The binder covered a set of strands and neighboring loops on an iron chaperone from Lactococcus. This surface offered aromatic and methionine side chains, a glycine-rich loop and several positive charges.

Target sequence: MTAEDYYATLDSSQDPHVLALRKLIMENAQVEELIAWSMPTFKLKATGKNFLSIKATKKFVSLYIFQDKGGDSVQQEIIFDTFKDYAPSTGGGGQMITVRFDYKKNLPEQLLKDFIQFQVKAVTEK

Starting binder: SDEPLTPEEIQRIRQEFQENQQAARDSFIRKMDRAFRRAERDPGYTEEDFADDIDDAITEYIVAMAYNFALFIDALQ

Backbone model:
Amino acid sequence: MTAEDYYATLDSSQDPHVLALRKLIMENAQVEELIAWSMPTFKLKATGKNFLSIKATKKFVSLYIFQDKGGDSVQQEIIFDTFKDYAPSTGGGGQMITVRFDYKKNLPEQLLKDFIQFQVKAVTEK
Amino acid sequence: SDEPLTPEEIQRIRQEFQENQQAARDSFIRKMDRAFRRAERDPGYTEEDFADDIDDAITEYIVAMAYNFALFIDALQ
């Protein structure tokens, strides 16, 4: 399965948010897109490591935010605060944080653009 | 790094991995609990809502465990 195959499965309720999120990622980071865990996954070209993933559910699209080795508690706090209205959660230990964008609410495009640029710096300039 | 890890460093890496895996399990259990409780108490919470929340919780748990393990292996090299 290719990433294009994944996006082709989306219905009209999902398309606006999921494709906008993909576009924001592709425009604001130098990434290679692939499928991992049956999800579009974006590896940062500078590090070769997982940077972000997208998971479309029926009611919301999730953005998976990966931190490099050892998880940074300051960065975790920044991510949770930045996305406090978007149901942030950790899968354990803060190395992966998930945030959620309900299809019935406007996608916060400027917040996402600013965050992606900030996160690129956070993982590449440390 | 080129230098071999000390036994203390190895033990710290193992402990962090164990703690991260436990946090992932605890997070998953809490999300499952929340979904079941909401299904019992909220008449507006449909079977589709429940299935969607369960899918979200399971996916996050699987990805978190896999990623935590990858970080653990990388730290040992």
């Amino acid at each position: 399965m290719t990433a294009e195959d994944y996006y082709a499965t989306l219905d009209s309720s999902q398309d606006p948010h999921v494709l906008a999120l993909r576009k924001l990622i592709m425009e604001n980071a130098q990434v290679e897109e692939l499928i991992a865990w049956s999800m579009p996954t974006f590896k940062l070209k500078a590090t070769g490591k997982n940077f972000l993933s997208i998971k479309a559910t029926k009611k919301f699209v999730s953005l998976y935010i990966f931190q490099d080795k050892g998880g940074d508690s300051v960065q975790q706090e920044i991510i949770f605060d930045t996305f406090k209205d978007y149901a942030p959660s950790t899968g354990g230990g803060g190395q992966m944080i998930t945030v959620r964008f309900d299809y019935k609410k406007n996608l916060p495009e400027q917040l996402l653009k600013d965050f992606i640029q900030f996160q690129v710096k956070a993982v590449t300039e440390k | 790094s080129d230098e071999p890890l000390t036994p203390e460093e190895i033990q710290r890496i193992r402990q962090e991995f164990q703690e991260n895996q436990q946090a992932a399990r605890d997070s998953f259990i809490r999300k499952m609990d929340r979904a079941f409780r909401r299904a019992e108490r909220d008449p507006g919470y449909t079977e589709e809502d429940f299935a969607d929340d369960i899918d979200d919780a399971i996916t996050e748990y699987i990805v978190a465990m896999a990623y935590n393990f990858a970080l653990f292996i990388d730290a040992l090299q």

The binder's second helix made most of the contacts. Its acidic D49, D55, D56 and E60 paired with target K59, K55 and R100, while its V63 lay among target W37, M39, Y64, F66 and M96. The first helix reached the loop around target G92.

All structures and binding changes came from a prediction model and its rating of the interface, not from the lab. Mutations always refer to the binder, and each design was compared with the current lead, initially the starting sequence.

## Design 1: D56E

With D56E, predicted affinity fell. In the second helix, D56 had rested against target F60 and formed a salt bridge with R100. The longer glutamate kept that bridge but lay against target T98 instead, and the first helix lost contacts with target T90 and G92. Charge alone was apparently insufficient, and reach mattered too.

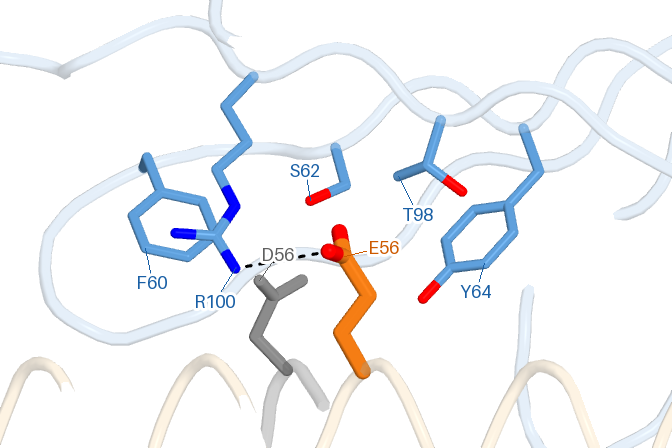
D56E beside target F60, T98 and R100, with the old side chain gray, the new one orange and target residues blue. Dashes in these pictures mark polar contacts in a single prediction; the description keeps to bonds found in a majority of the models.

## Design 2: A24F

A24F left predicted binding about the same. The first-helix alanine had only grazed target G91 and G92, whereas phenylalanine settled against them. Glycines offer a ring little to be buried in, which may explain why the added contact earned nothing. The mutation was not kept.

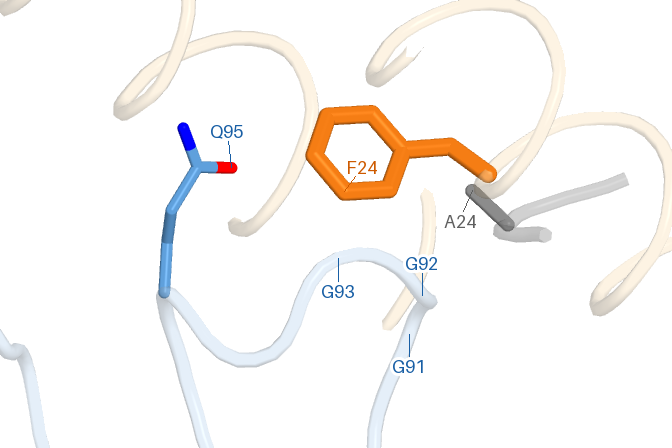
A24F and target G91, G92, G93 and Q95.

## Design 3: D56A

The D56A design was far inferior by the score. Alanine gave up both the salt bridge to target R100 and the packing against F60, and binder D52 lost its hydrogen bonds to the backbone of target K58 and K59. Taken with D56E, this suggested that the site favored a carboxylate on a short side chain.

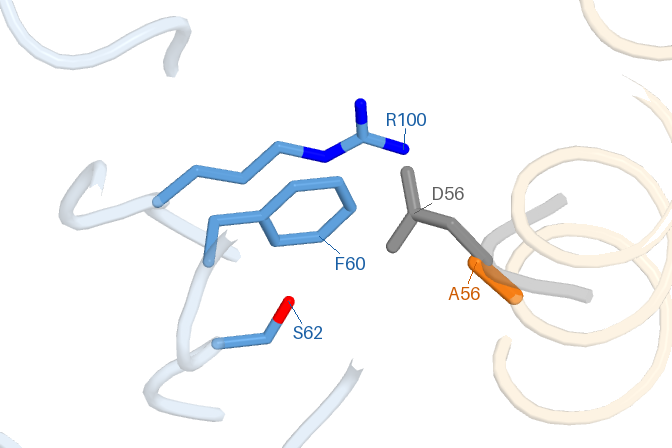
D56A with target F60, S62 and R100.

## Design 4: N68M

N68M made no real difference to the modelled interaction. The second-helix asparagine had been at the fringe of target G92 and Q95. Methionine leaned on Q95, but a nonpolar chain probably gains little from so polar a partner. The current lead was unchanged.

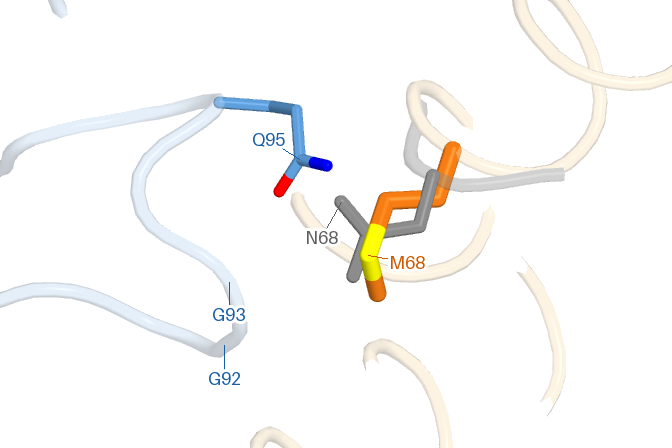
N68M near target G92, G93 and Q95.

## Design 5: D52R

Predicted affinity dropped sharply with D52R. This second-helix aspartate had hydrogen-bonded to target T57 and the backbone of K58 and K59. With arginine, the model could not place the binder reliably, so no new contacts could be read. A bulky positive group beside those lysines was a likely cause.

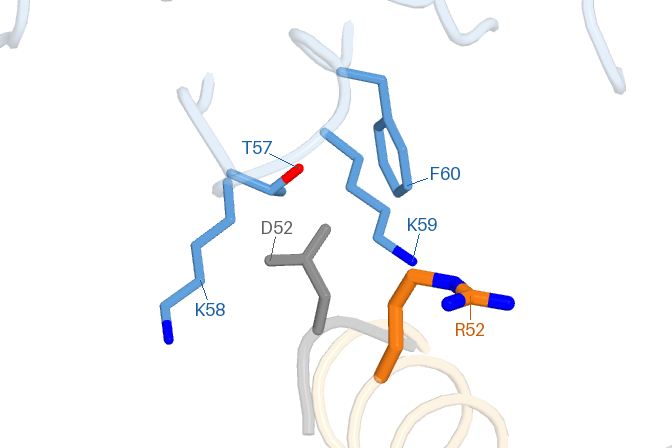
D52R and target T57, K58, K59 and F60.

## Design 6: A66G

A66G was predicted to boost binding, and it became the current lead. The alanine's methyl group had pressed against target W37, which glycine scarcely reached. Elsewhere, binder D52 traded backbone hydrogen bonds for a salt bridge with target K59, and binder Y67 met target N50.

Removing the methyl may have let the second helix settle more comfortably, although glycine usually destabilizes helices. The same distant shifts had accompanied A24F without benefit, so the contacts did not fully explain the gain.

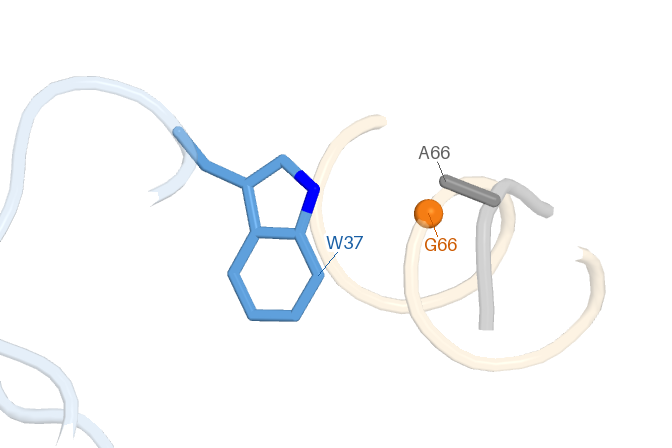
A66G next to target W37.

## Design 7: N20E+L71H

The modelled interaction got much weaker with N20E+L71H. At first-helix position 20, both side chains made only marginal contact with target Q95. Second-helix L71 had lain against that glutamine, but histidine merely brushed it, and binder N68 lost its hydrogen bond to it. Loosening around Q95 was a plausible cause, though neither mutation was tested alone.

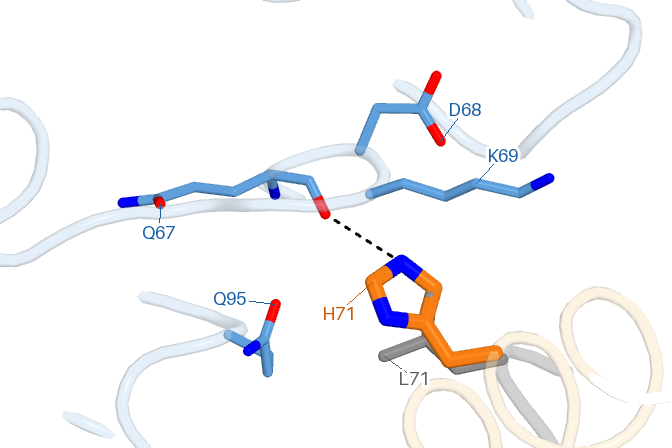
L71H with target Q67, D68, K69 and Q95.

## Design 8: A70Q

A70Q scored level with the current lead and was set aside. Alanine, late in the second helix, had hardly reached target N50, while glutamine hydrogen-bonded to it. Such a bond at an interface's edge often only replaces one made with water.

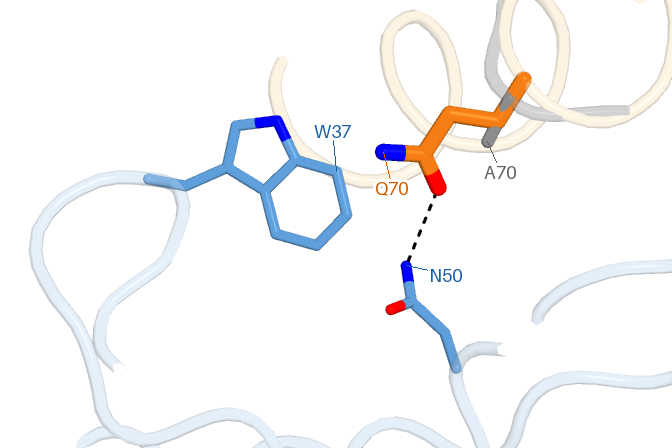
A70Q beside target W37 and N50.

## Design 9: E48Q+V63Y

E48Q+V63Y was predicted to diminish binding greatly, and no trustworthy bound arrangement emerged. Glutamine removed the charge with which binder E48 had paired with target K58. Tyrosine put a large ring where valine had fitted among the target's aromatics and methionines. Lost attraction, crowding or both could have been responsible.

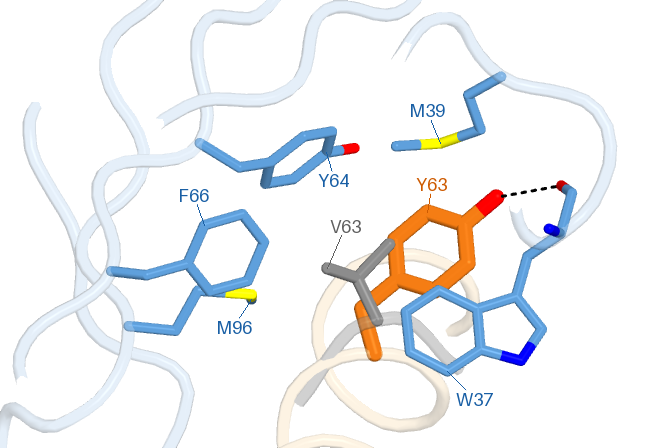
V63Y among target W37, M39, Y64, F66 and M96.

## Design 10: D55E+A64T

Predicted affinity rose with D55E+A64T, and both mutations joined A66G in the current lead. Binder D55 had formed a salt bridge with target K55, which glutamate only skirted. Binder A64 had touched target G91 and M96, while threonine kept just the G91 contact. These second-helix changes thinned the contacts, leaving the improvement unexplained, and neither could be credited separately.

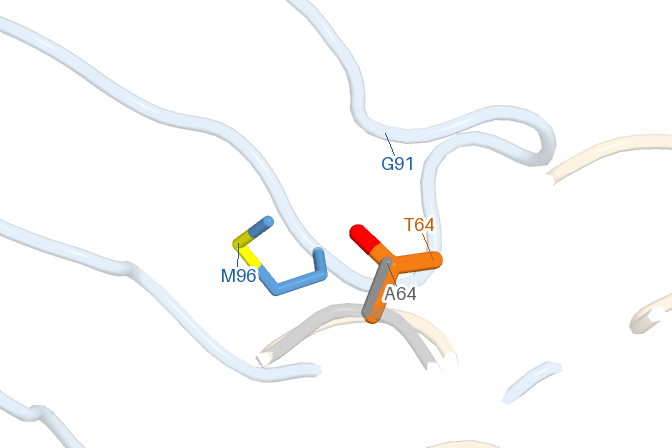
A64T with target G91 and M96.

## Design 11: E60S

With E60S, the modelled interaction weakened markedly. From the middle of the second helix, glutamate had hydrogen-bonded to target S89 and T98 and formed a salt bridge with R100. Serine, short and uncharged, made none of these links. Binder D52 also lost its bridges to target K58 and K59, suggesting that the glutamate helped position the whole helix.

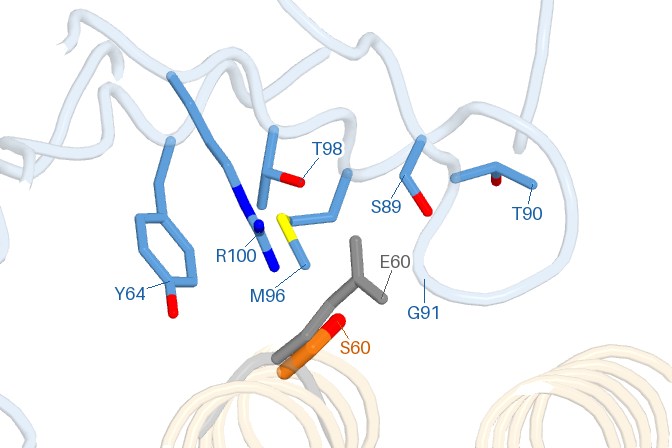
E60S and target Y64, S89, G91, T98 and R100.

## Design 12: D49G+G66A

The D49G+G66A design proved far inferior by the score. Glycine at 49 gave up the salt bridge to target K59 and may have loosened the start of the second helix. Alanine at 66 regained contact with target W37, while binder V63 lost contact with target Y64. Since the pair also undid an earlier gain, the loss could not be assigned to D49G alone.

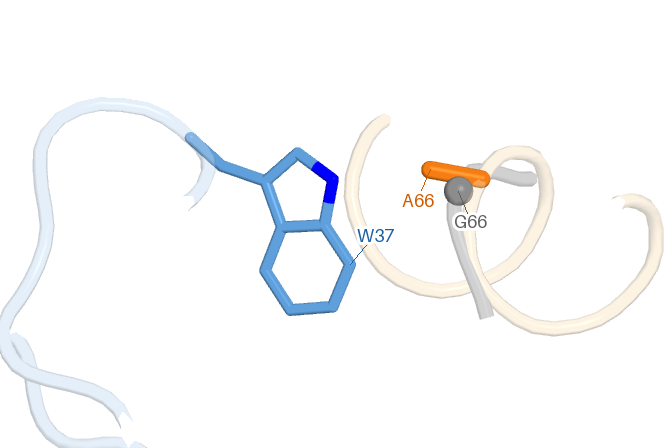
G66A against target W37.

## Design 13: E48Y+V63T

Predicted affinity fell steeply with E48Y+V63T. Tyrosine abandoned the salt bridge to target K58 and found no stable partner. Threonine, similar to valine in shape, kept the same neighbors but brought a hydroxyl into a largely nonpolar site, where shedding water is costly. Binder T59 also lost its hydrogen bond to target K55. Either mutation could have contributed.

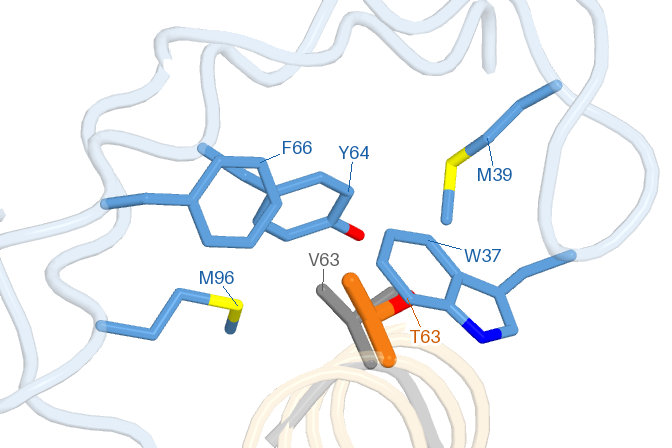
V63T among target W37, M39, Y64, F66 and M96.

## Design 14: E48D+G66A

E48D+G66A weakened the modelled interaction. Aspartate preserved the charge at 48 but seemed too short to bridge to target K58. Alanine again met target W37, while binder V63 lost target Y64 and binder Y67 lost target N50. The result fitted a preference for glycine at 66 without isolating the cost of E48D.

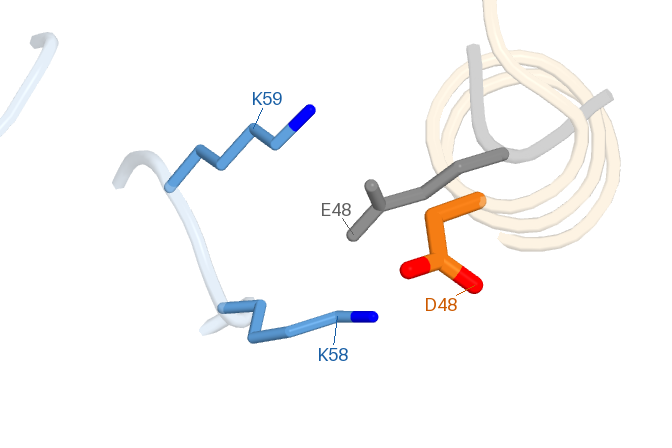
E48D near target K58 and K59.

## Design 15: E16K+N20Y

Predicted binding held steady with E16K+N20Y, and the pair was not adopted. In the first helix, E16 had lain against target K69, whereas the like-charged lysine made no lasting contact. Tyrosine at 20 added packing with target G70 and Q95. The effects may have cancelled, or both positions may have mattered little.

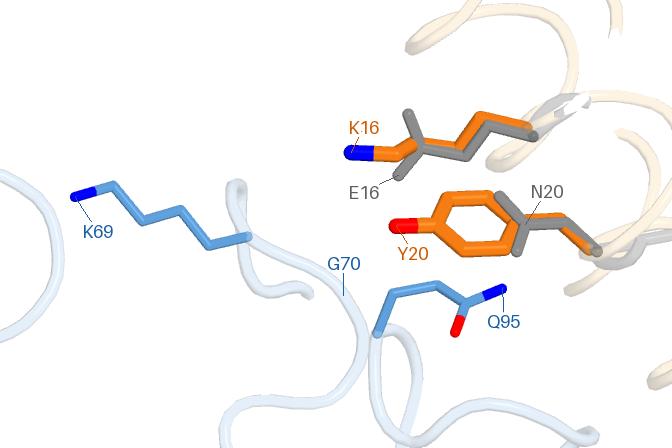
N20Y and E16K with target K69, G70 and Q95.

## Design 16: E60F

E60F was predicted to diminish binding severely. The ring spread over target Y64, M96, T98 and the loop from S89 to G91, but could not replace glutamate's side-chain hydrogen bonds or its salt bridge to R100. As with serine, binder D52 lost its lysine bridges. Broad packing apparently could not substitute for a well-placed carboxylate.

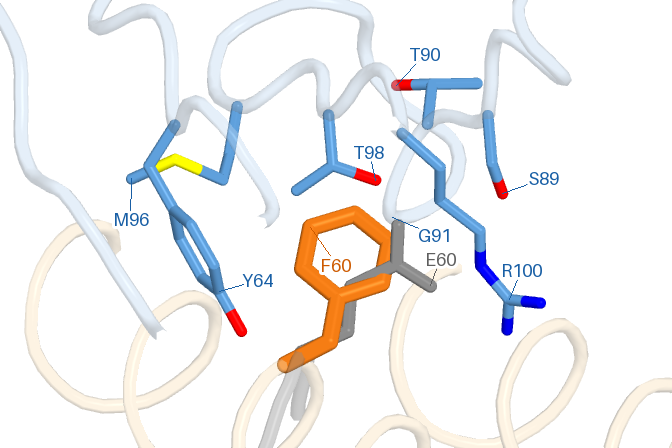
E60F and target Y64, S89, G91, M96, T98 and R100.

## What the predictions favor

The best design overall was design 10, carrying D55E+A64T+A66G. It was far superior to the start by the score, and its interface was predicted with confidence.

Final binder: SDEPLTPEEIQRIRQEFQENQQAARDSFIRKMDRAFRRAERDPGYTEEDFADDIEDAITEYIVTMGYNFALFIDALQ

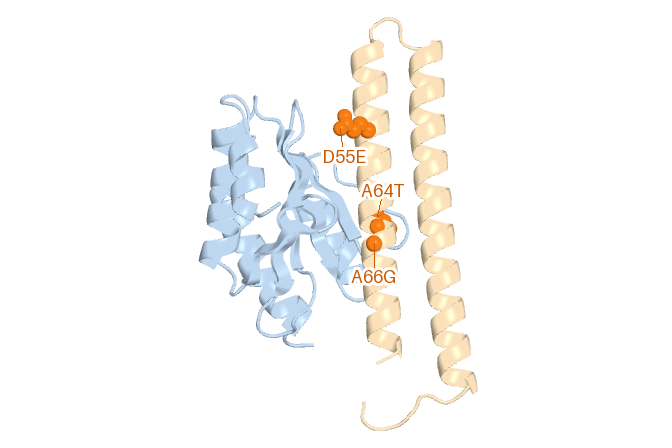
The final complex, with the target pale blue, the binder pale orange and side chains that differ from the start as orange spheres.

The predictions favored an acidic second helix matched to the target's positive charges. Single mutations gave the clearest evidence: glutamate at binder position 60 for target S89, T98 and R100, aspartate at 56 for target F60 and R100, and aspartate at 52 beside target K58 and K59. Paired mutations suggested, less firmly, keeping binder E48 and D49 for those same lysines.

Further along, the models favored glycine at binder position 66 beside target W37, and E55 with T64 as a pair. Paired mutations also pointed to a compact nonpolar valine at 63 in the aromatic and methionine cluster, and leucine at 71 against target Q95. Binder Y67 made broad contact around target F66 and Q95 but was never varied.

The changes to avoid were removing or reversing the charges at 52, 56 and 60, lengthening the side chain at 56, and probably adding bulk or polarity at 63. Extra contacts from binder positions 24, 68 and 70 brought no predicted benefit.